# A nanobody against a TrmB domain, mutation by mutation

How does a binder cover an oily surface without stranding the charges around it? That is the problem posed by this TrmB N-terminal domain-containing transcription regulator from Natrialbaceae, whose helices present leucines and a phenylalanine among polar and charged side chains.

Target sequence: MLSETQQRSPTEIDPLPPELESSQGKLVYLFLESTGGATVTDLHRSLGMQKMAILSVLEALSAQGLVERTGTEYAPVAAN

Starting nanobody: DVQLVESGGGVVQPGGSLRLSCVASGYTFSRTIYGWYRQAPGKEREKVAHIDPTPKTGYADSAKGRFTISRDESKNTVYLQMNSLRPEDTAAYYCRALDLGYIELYWGQGTLVTVSS

All structures and binding effects here are computed estimates, which only experiments could confirm. Numbering runs sequentially along each chain, not by an antibody scheme. Mutations are always in the nanobody, and each variant is built on and compared with the best design so far.

## L98→W + L105→T + Y106→T

Q: How does L98→W + L105→T + Y106→T compare with the starting design?

A: It falls short in predicted affinity. In CDR3, L98 and L105 both rest against target L30, while Y106 has no lasting contact. The variant cannot be placed confidently, perhaps because it disturbs both leucines covering L30.

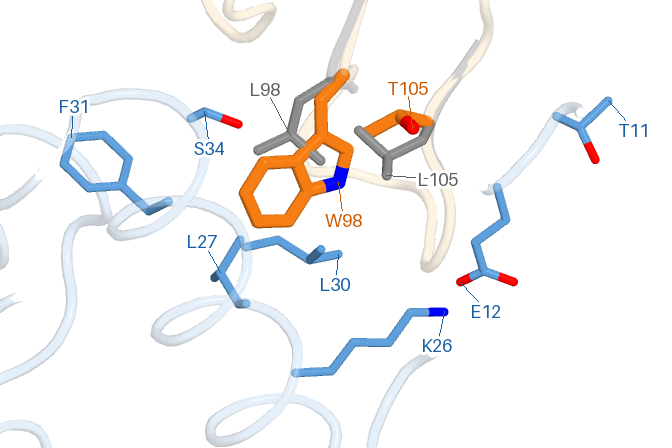
L98→W and L105→T overlaid on the earlier pose near target L30, with old side chains gray, new ones orange and target residues blue. Throughout, dashed lines are the polar contacts of just the one model drawn; the text follows the consensus of the predictions, so the two can differ.

## D52→Y + I103→D

Q: What happens to binding if I introduce D52→Y + I103→D?

A: Predicted binding drops sharply, and no reliable pose emerges. D52 in CDR2 only grazes the target, but I103 in CDR3 nestles against target S23, K26 and L27. Aspartate there would put a charge beside a leucine, a plausible cost.

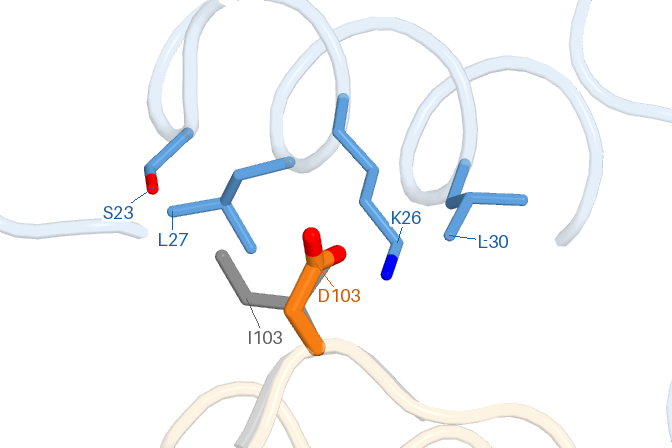
I103→D overlaid on the earlier pose beside target S23, K26 and L27.

## L98→Q + L100→F

Q: Would L98→Q + L100→F be worth keeping?

A: No, modelled binding declines steeply. L98 covers target L30, and L100 lies against target L27 and L47. One becomes polar and the other bulkier, and without a dependable pose either could be responsible.

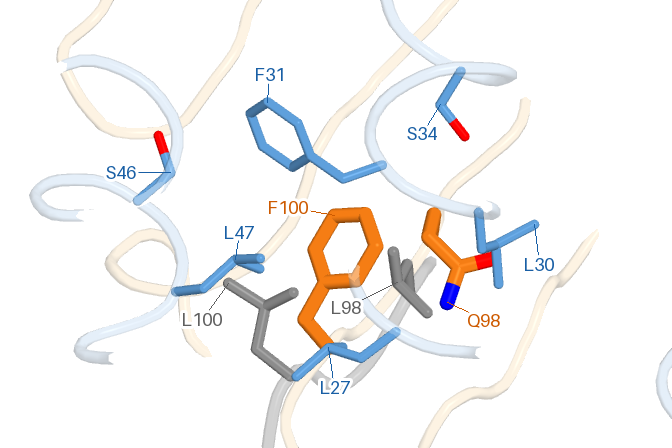
L98→Q and L100→F near target L27, L30 and L47.

## K56→D + L105→E

Q: How would you characterise the effect of K56→D + L105→E?

A: Very unfavourable: predicted binding suffers and the pose becomes uncertain. K56 in CDR2 forms a salt bridge with target D42, which aspartate would probably repel. Glutamate also replaces a hydrophobic partner of target L30.

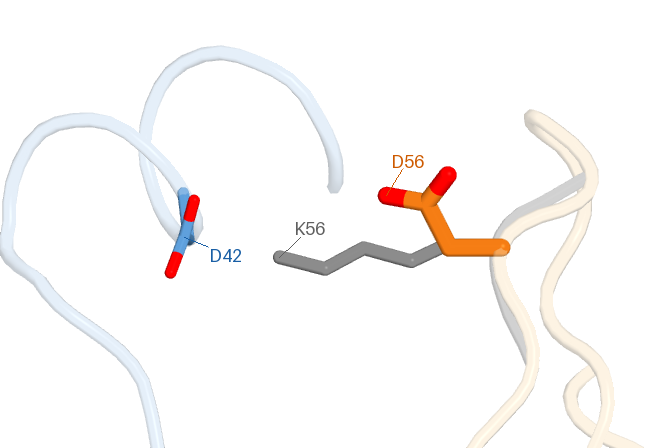
K56→D overlaid on the earlier pose beside target D42.

## T32→V + D52→T

Q: How does T32→V + D52→T measure up in affinity?

A: It is predicted to outperform the starting design, so both mutations carry forward. Position 32 in CDR1 makes no stable contact before or after. As the pose shifts, position 52 goes from brushing target F31 and S46 to brushing T35. Removing a charge near F31 may help, but these faint contacts don't explain the gain.

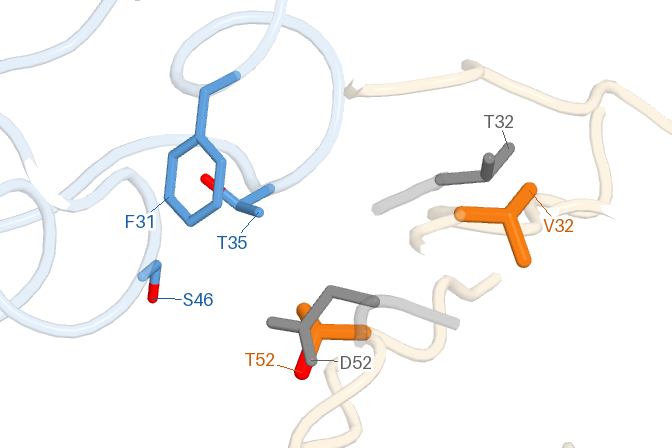
T32→V and D52→T with target F31, T35 and S46.

## R31→K + L105→F

Q: If I make R31→K + L105→F, what happens to binding?

A: Computed binding decreases greatly. R31 in CDR1 hydrogen-bonds to the backbone of target S46, whereas lysine only skims S46 and L47. F105 gains packing against target I13 and L30, but I103 loses its backbone hydrogen bond to target K26. The extra bulk may nudge CDR3 out of place.

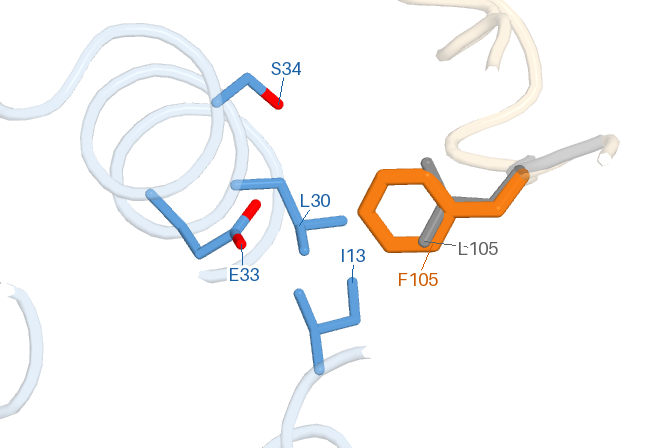
L105→F near target I13 and L30, with the old binder overlaid on the new pose.

## L98→I + L100→A + Y106→W

Q: Is L98→I + L100→A + Y106→W worth adopting?

A: No, predicted binding falls a long way, leaving no trustworthy pose. Y106 has no regular partner. Isoleucine branches closer to the backbone than L98 and may fit target L30 poorly, while alanine would shorten L100's already light reach to target L27, F31 and L47.

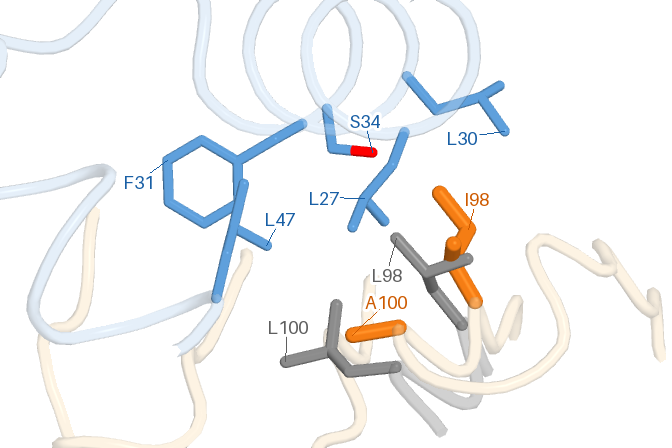
L98→I and L100→A facing target L27, L30, F31 and L47.

## I33→Y + T52→L + L105→K

Q: What is the effect of I33→Y + T52→L + L105→K?

A: Strongly unfavourable in the model, which finds no convincing pose. I33 in CDR1 sits against target F31 and S34, where tyrosine may be too large. T52 also grows beside target T35, and a charge replaces L105 near target L30.

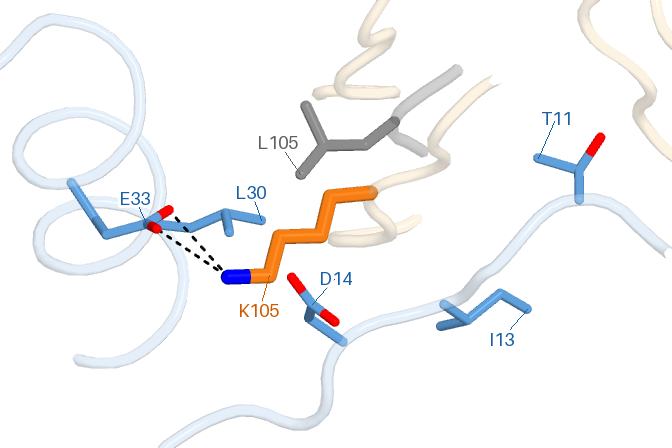
L105→K among target I13, L30 and E33.

## R31→E + R96→K + I103→T

Q: How does R31→E + R96→K + I103→T compare with the best design so far?

A: Its predicted affinity falls short, and the pose moves. In CDR3, K96 preserves arginine's salt bridge to target E33 and hydrogen bond to S34. E31 loses the bond to target S46. T103 keeps its hold on target K26 and L27 but lets go of S23. Either loss could matter.

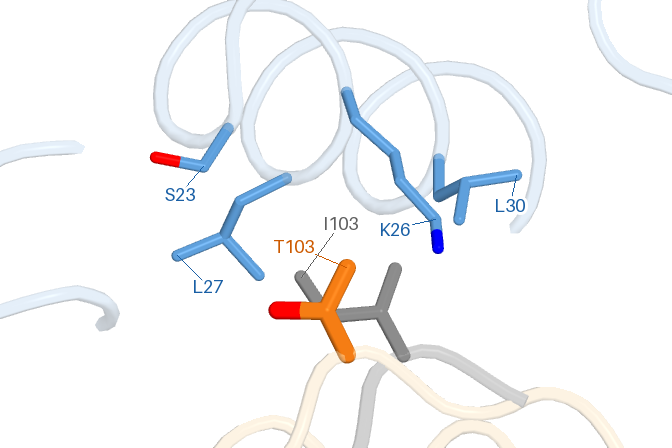
I103→T beside target S23, K26 and L27.

## H50→S + E104→N

Q: Suppose I introduce H50→S + E104→N: what does binding do?

A: It is expected to decrease heavily, and the pose is unresolved. H50 in CDR2 leans on target T35, which serine may be too short to reach. E104 in CDR3 merely grazes target T5, though losing its charge could also count.

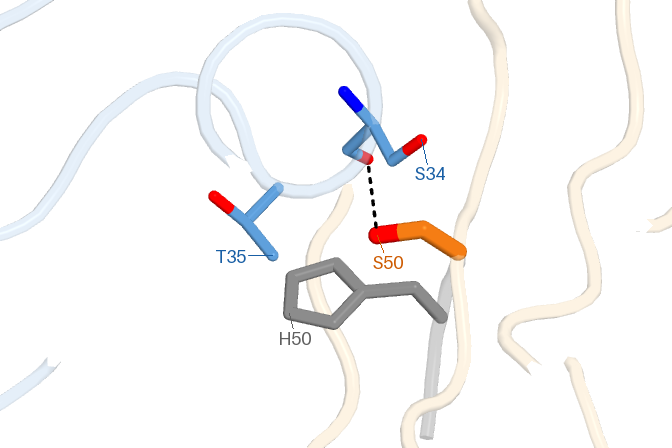
H50→S near target S34 and T35.

## K56→R + L100→F + L105→K

Q: Would K56→R + L100→F + L105→K be worth adopting?

A: No, modelled binding declines severely, with no firm pose. All three original residues touch the target lightly. Arginine conserves the charge near target D42, so suspicion leans toward the ring near target L27 and the lysine near L30.

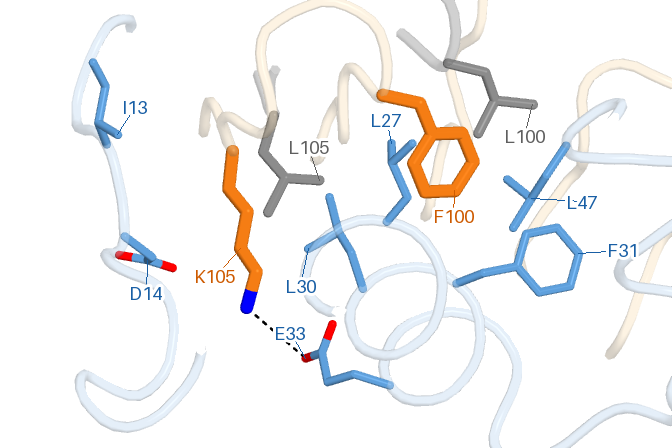
L100→F and L105→K around target L27, L30 and F31.

## P53→N + Y102→T

Q: How would you describe the effect of P53→N + Y102→T?

A: Very favourable: predicted binding improves greatly, and both mutations stay. Neither original residue has a steady partner. N53 in CDR2 now packs against target S46 and hydrogen-bonds to its side chain and backbone, as an amide can and proline cannot. T102 in CDR3 just brushes target L2.

In the shifted pose, R31 bonds to the backbone of target L47 and T54 meets S46, while I33 leaves target S34 and I103 loses its bond to K26. N53 looks the likelier contributor, though it is not tested alone.

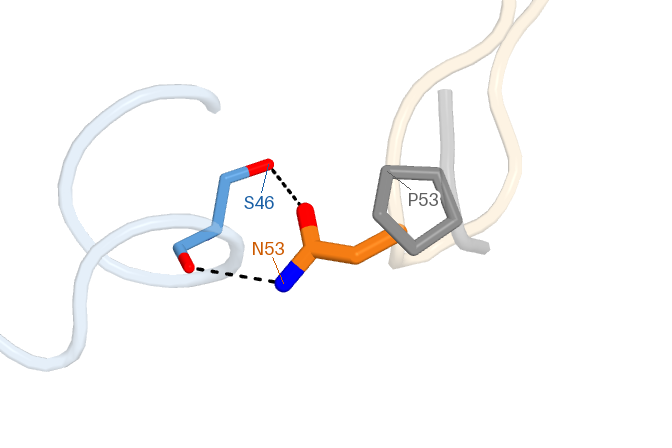
P53→N beside target S46.

## R31→I + I33→V + T54→I

Q: Where does R31→I + I33→V + T54→I stand in affinity?

A: It outperforms the best design so far in the prediction and takes its place. I31 gives up arginine's bonds to target S46 and L47, so these appear dispensable. V33 keeps target F31 and regains S34, while I54 in CDR2 lies against target R45 and S46 as threonine did.

The pose adjusts, bringing V32 onto target F31 and L47, and L98 onto F31. Better burial of that ring may explain the gain.

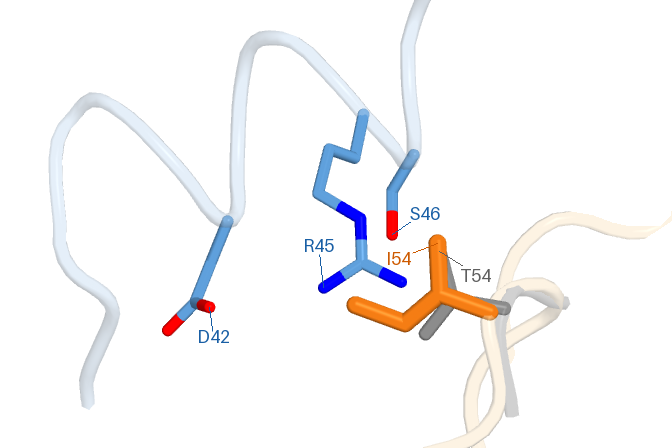
T54→I near target R45 and S46.

## T52→V + K56→H

Q: What happens to binding with T52→V + K56→H?

A: Predicted binding decreases. V52 packs against target F31 as threonine now does, but the shorter, mostly neutral H56 loses the salt bridge to target D42. The pose shifts: V33 gains target T35, but V32 leaves F31 and L47, and N53 stops packing against S46. These losses probably add up.

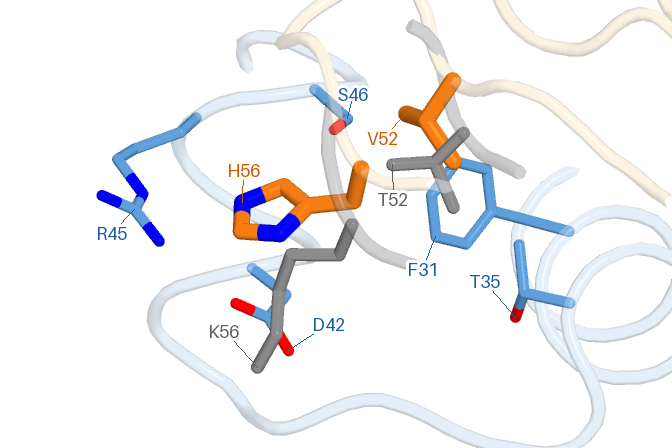
T52→V and K56→H with target F31 and D42.

## N53→R + I54→L

Q: Is N53→R + I54→L worth keeping?

A: No, computed binding declines. R53 retains the hydrogen bond to target S46's backbone but loses asparagine's other bond and its packing. L54 keeps target R45 and drops S46. Both changes suggest that a close fit around this serine matters.

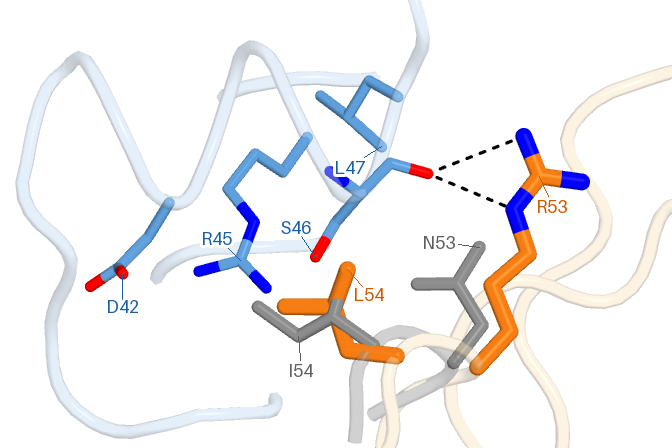
N53→R and I54→L around target R45 and S46.

## L100→K + G101→D

Q: How would you characterise L100→K + G101→D?

A: Neutral: predicted binding is about the same, so neither is kept. K100 holds leucine's contact with target L27 and adds L47, presumably through its hydrocarbon stem. Position 101 in CDR3 stays unengaged. V33 picks up target T35 and L98 picks up L27, without evident benefit.

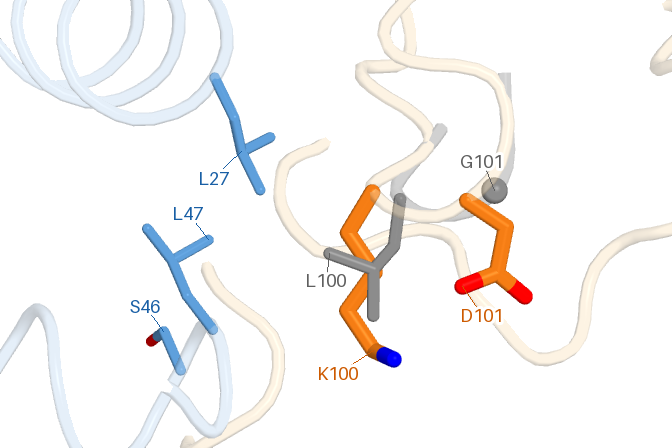
L100→K and G101→D near target L27 and L47.

## H50→F + T52→H + L98→M

Q: How does H50→F + T52→H + L98→M compare in affinity?

A: It is predicted to fall far short. F50 still meets target T35, H52 still meets F31, and M98 adds L27 to L30 and F31. The pose moves, tightening the contacts of V33 and framework K47 around target E33 to T35, but pulling V32 off F31 and L47. That loss may contribute, though the contacts hardly explain so large a drop.

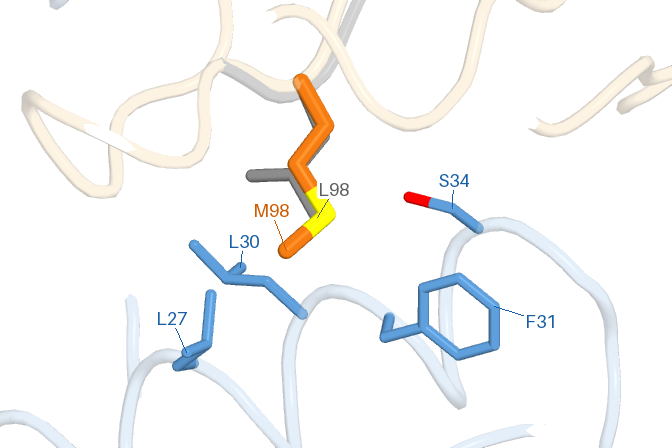
L98→M against target L27, L30 and F31.

## Y34→F + L100→K

Q: If I introduce Y34→F + L100→K, what happens to binding?

A: Predicted binding stays roughly put, and the pair is set aside. Position 34 in CDR1 has no steady contact either way. K100 again spans target L27 and L47, now also hydrogen-bonding to L47's backbone, and V33 and L98 make the same gains as with lysine before. Extra contacts need not mean a better design.

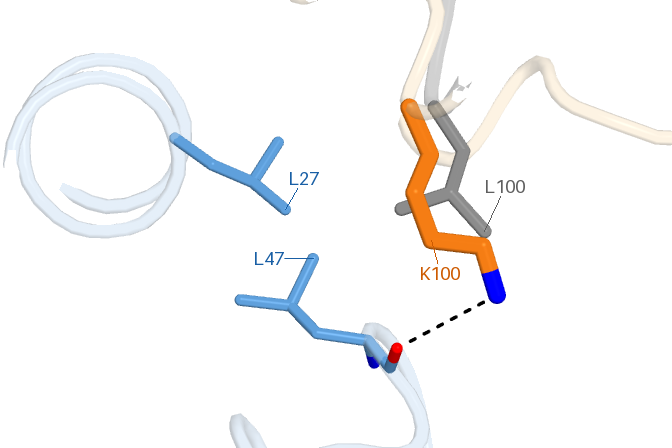
L100→K beside target L27 and L47.

## What this target wants

The best design overall carries R31→I + T32→V + I33→V + D52→T + P53→N + T54→I + Y102→T. It has a confidently modelled interface and far better predicted binding than the start.

Final nanobody: DVQLVESGGGVVQPGGSLRLSCVASGYTFSIVVYGWYRQAPGKEREKVAHITNIPKTGYADSAKGRFTISRDESKNTVYLQMNSLRPEDTAAYYCRALDLGTIELYWGQGTLVTVSS

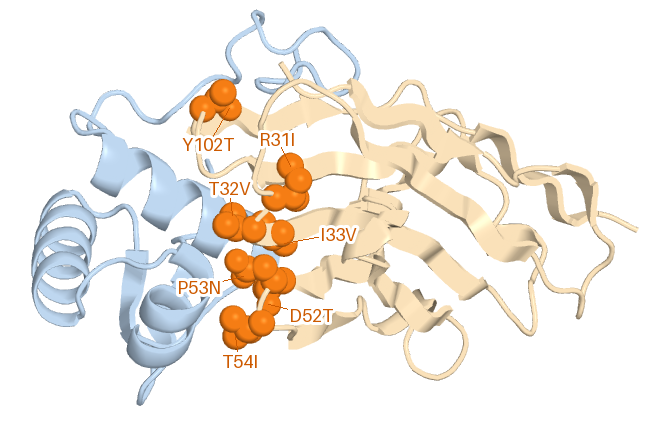
The final complex, target pale blue and nanobody pale orange, with mutated side chains as orange spheres.

The predictions favour aliphatic side chains over the target's hydrophobic patch: nanobody V32 and V33 on F31, L98 and L105 on L30, and L100 and I103 on L27. Compact T52 also meets F31, and position 100 tolerates lysine.

Around the rim, they favour matched partners: nanobody N53 and I54 at target S46, K56 at D42, R96 at E33, and E104 and the backbone of I103 at K26. Nanobody H50 rests on target T35, while K47 hydrogen-bonds to the backbone of S34 and T35.

Since mutations always come in groups, individual blame is an inference. Still, the predictions argue against replacing nanobody H50, K56, L98, I103 or L105, putting phenylalanine or alanine at 100, or adding bulk at 33 and 52.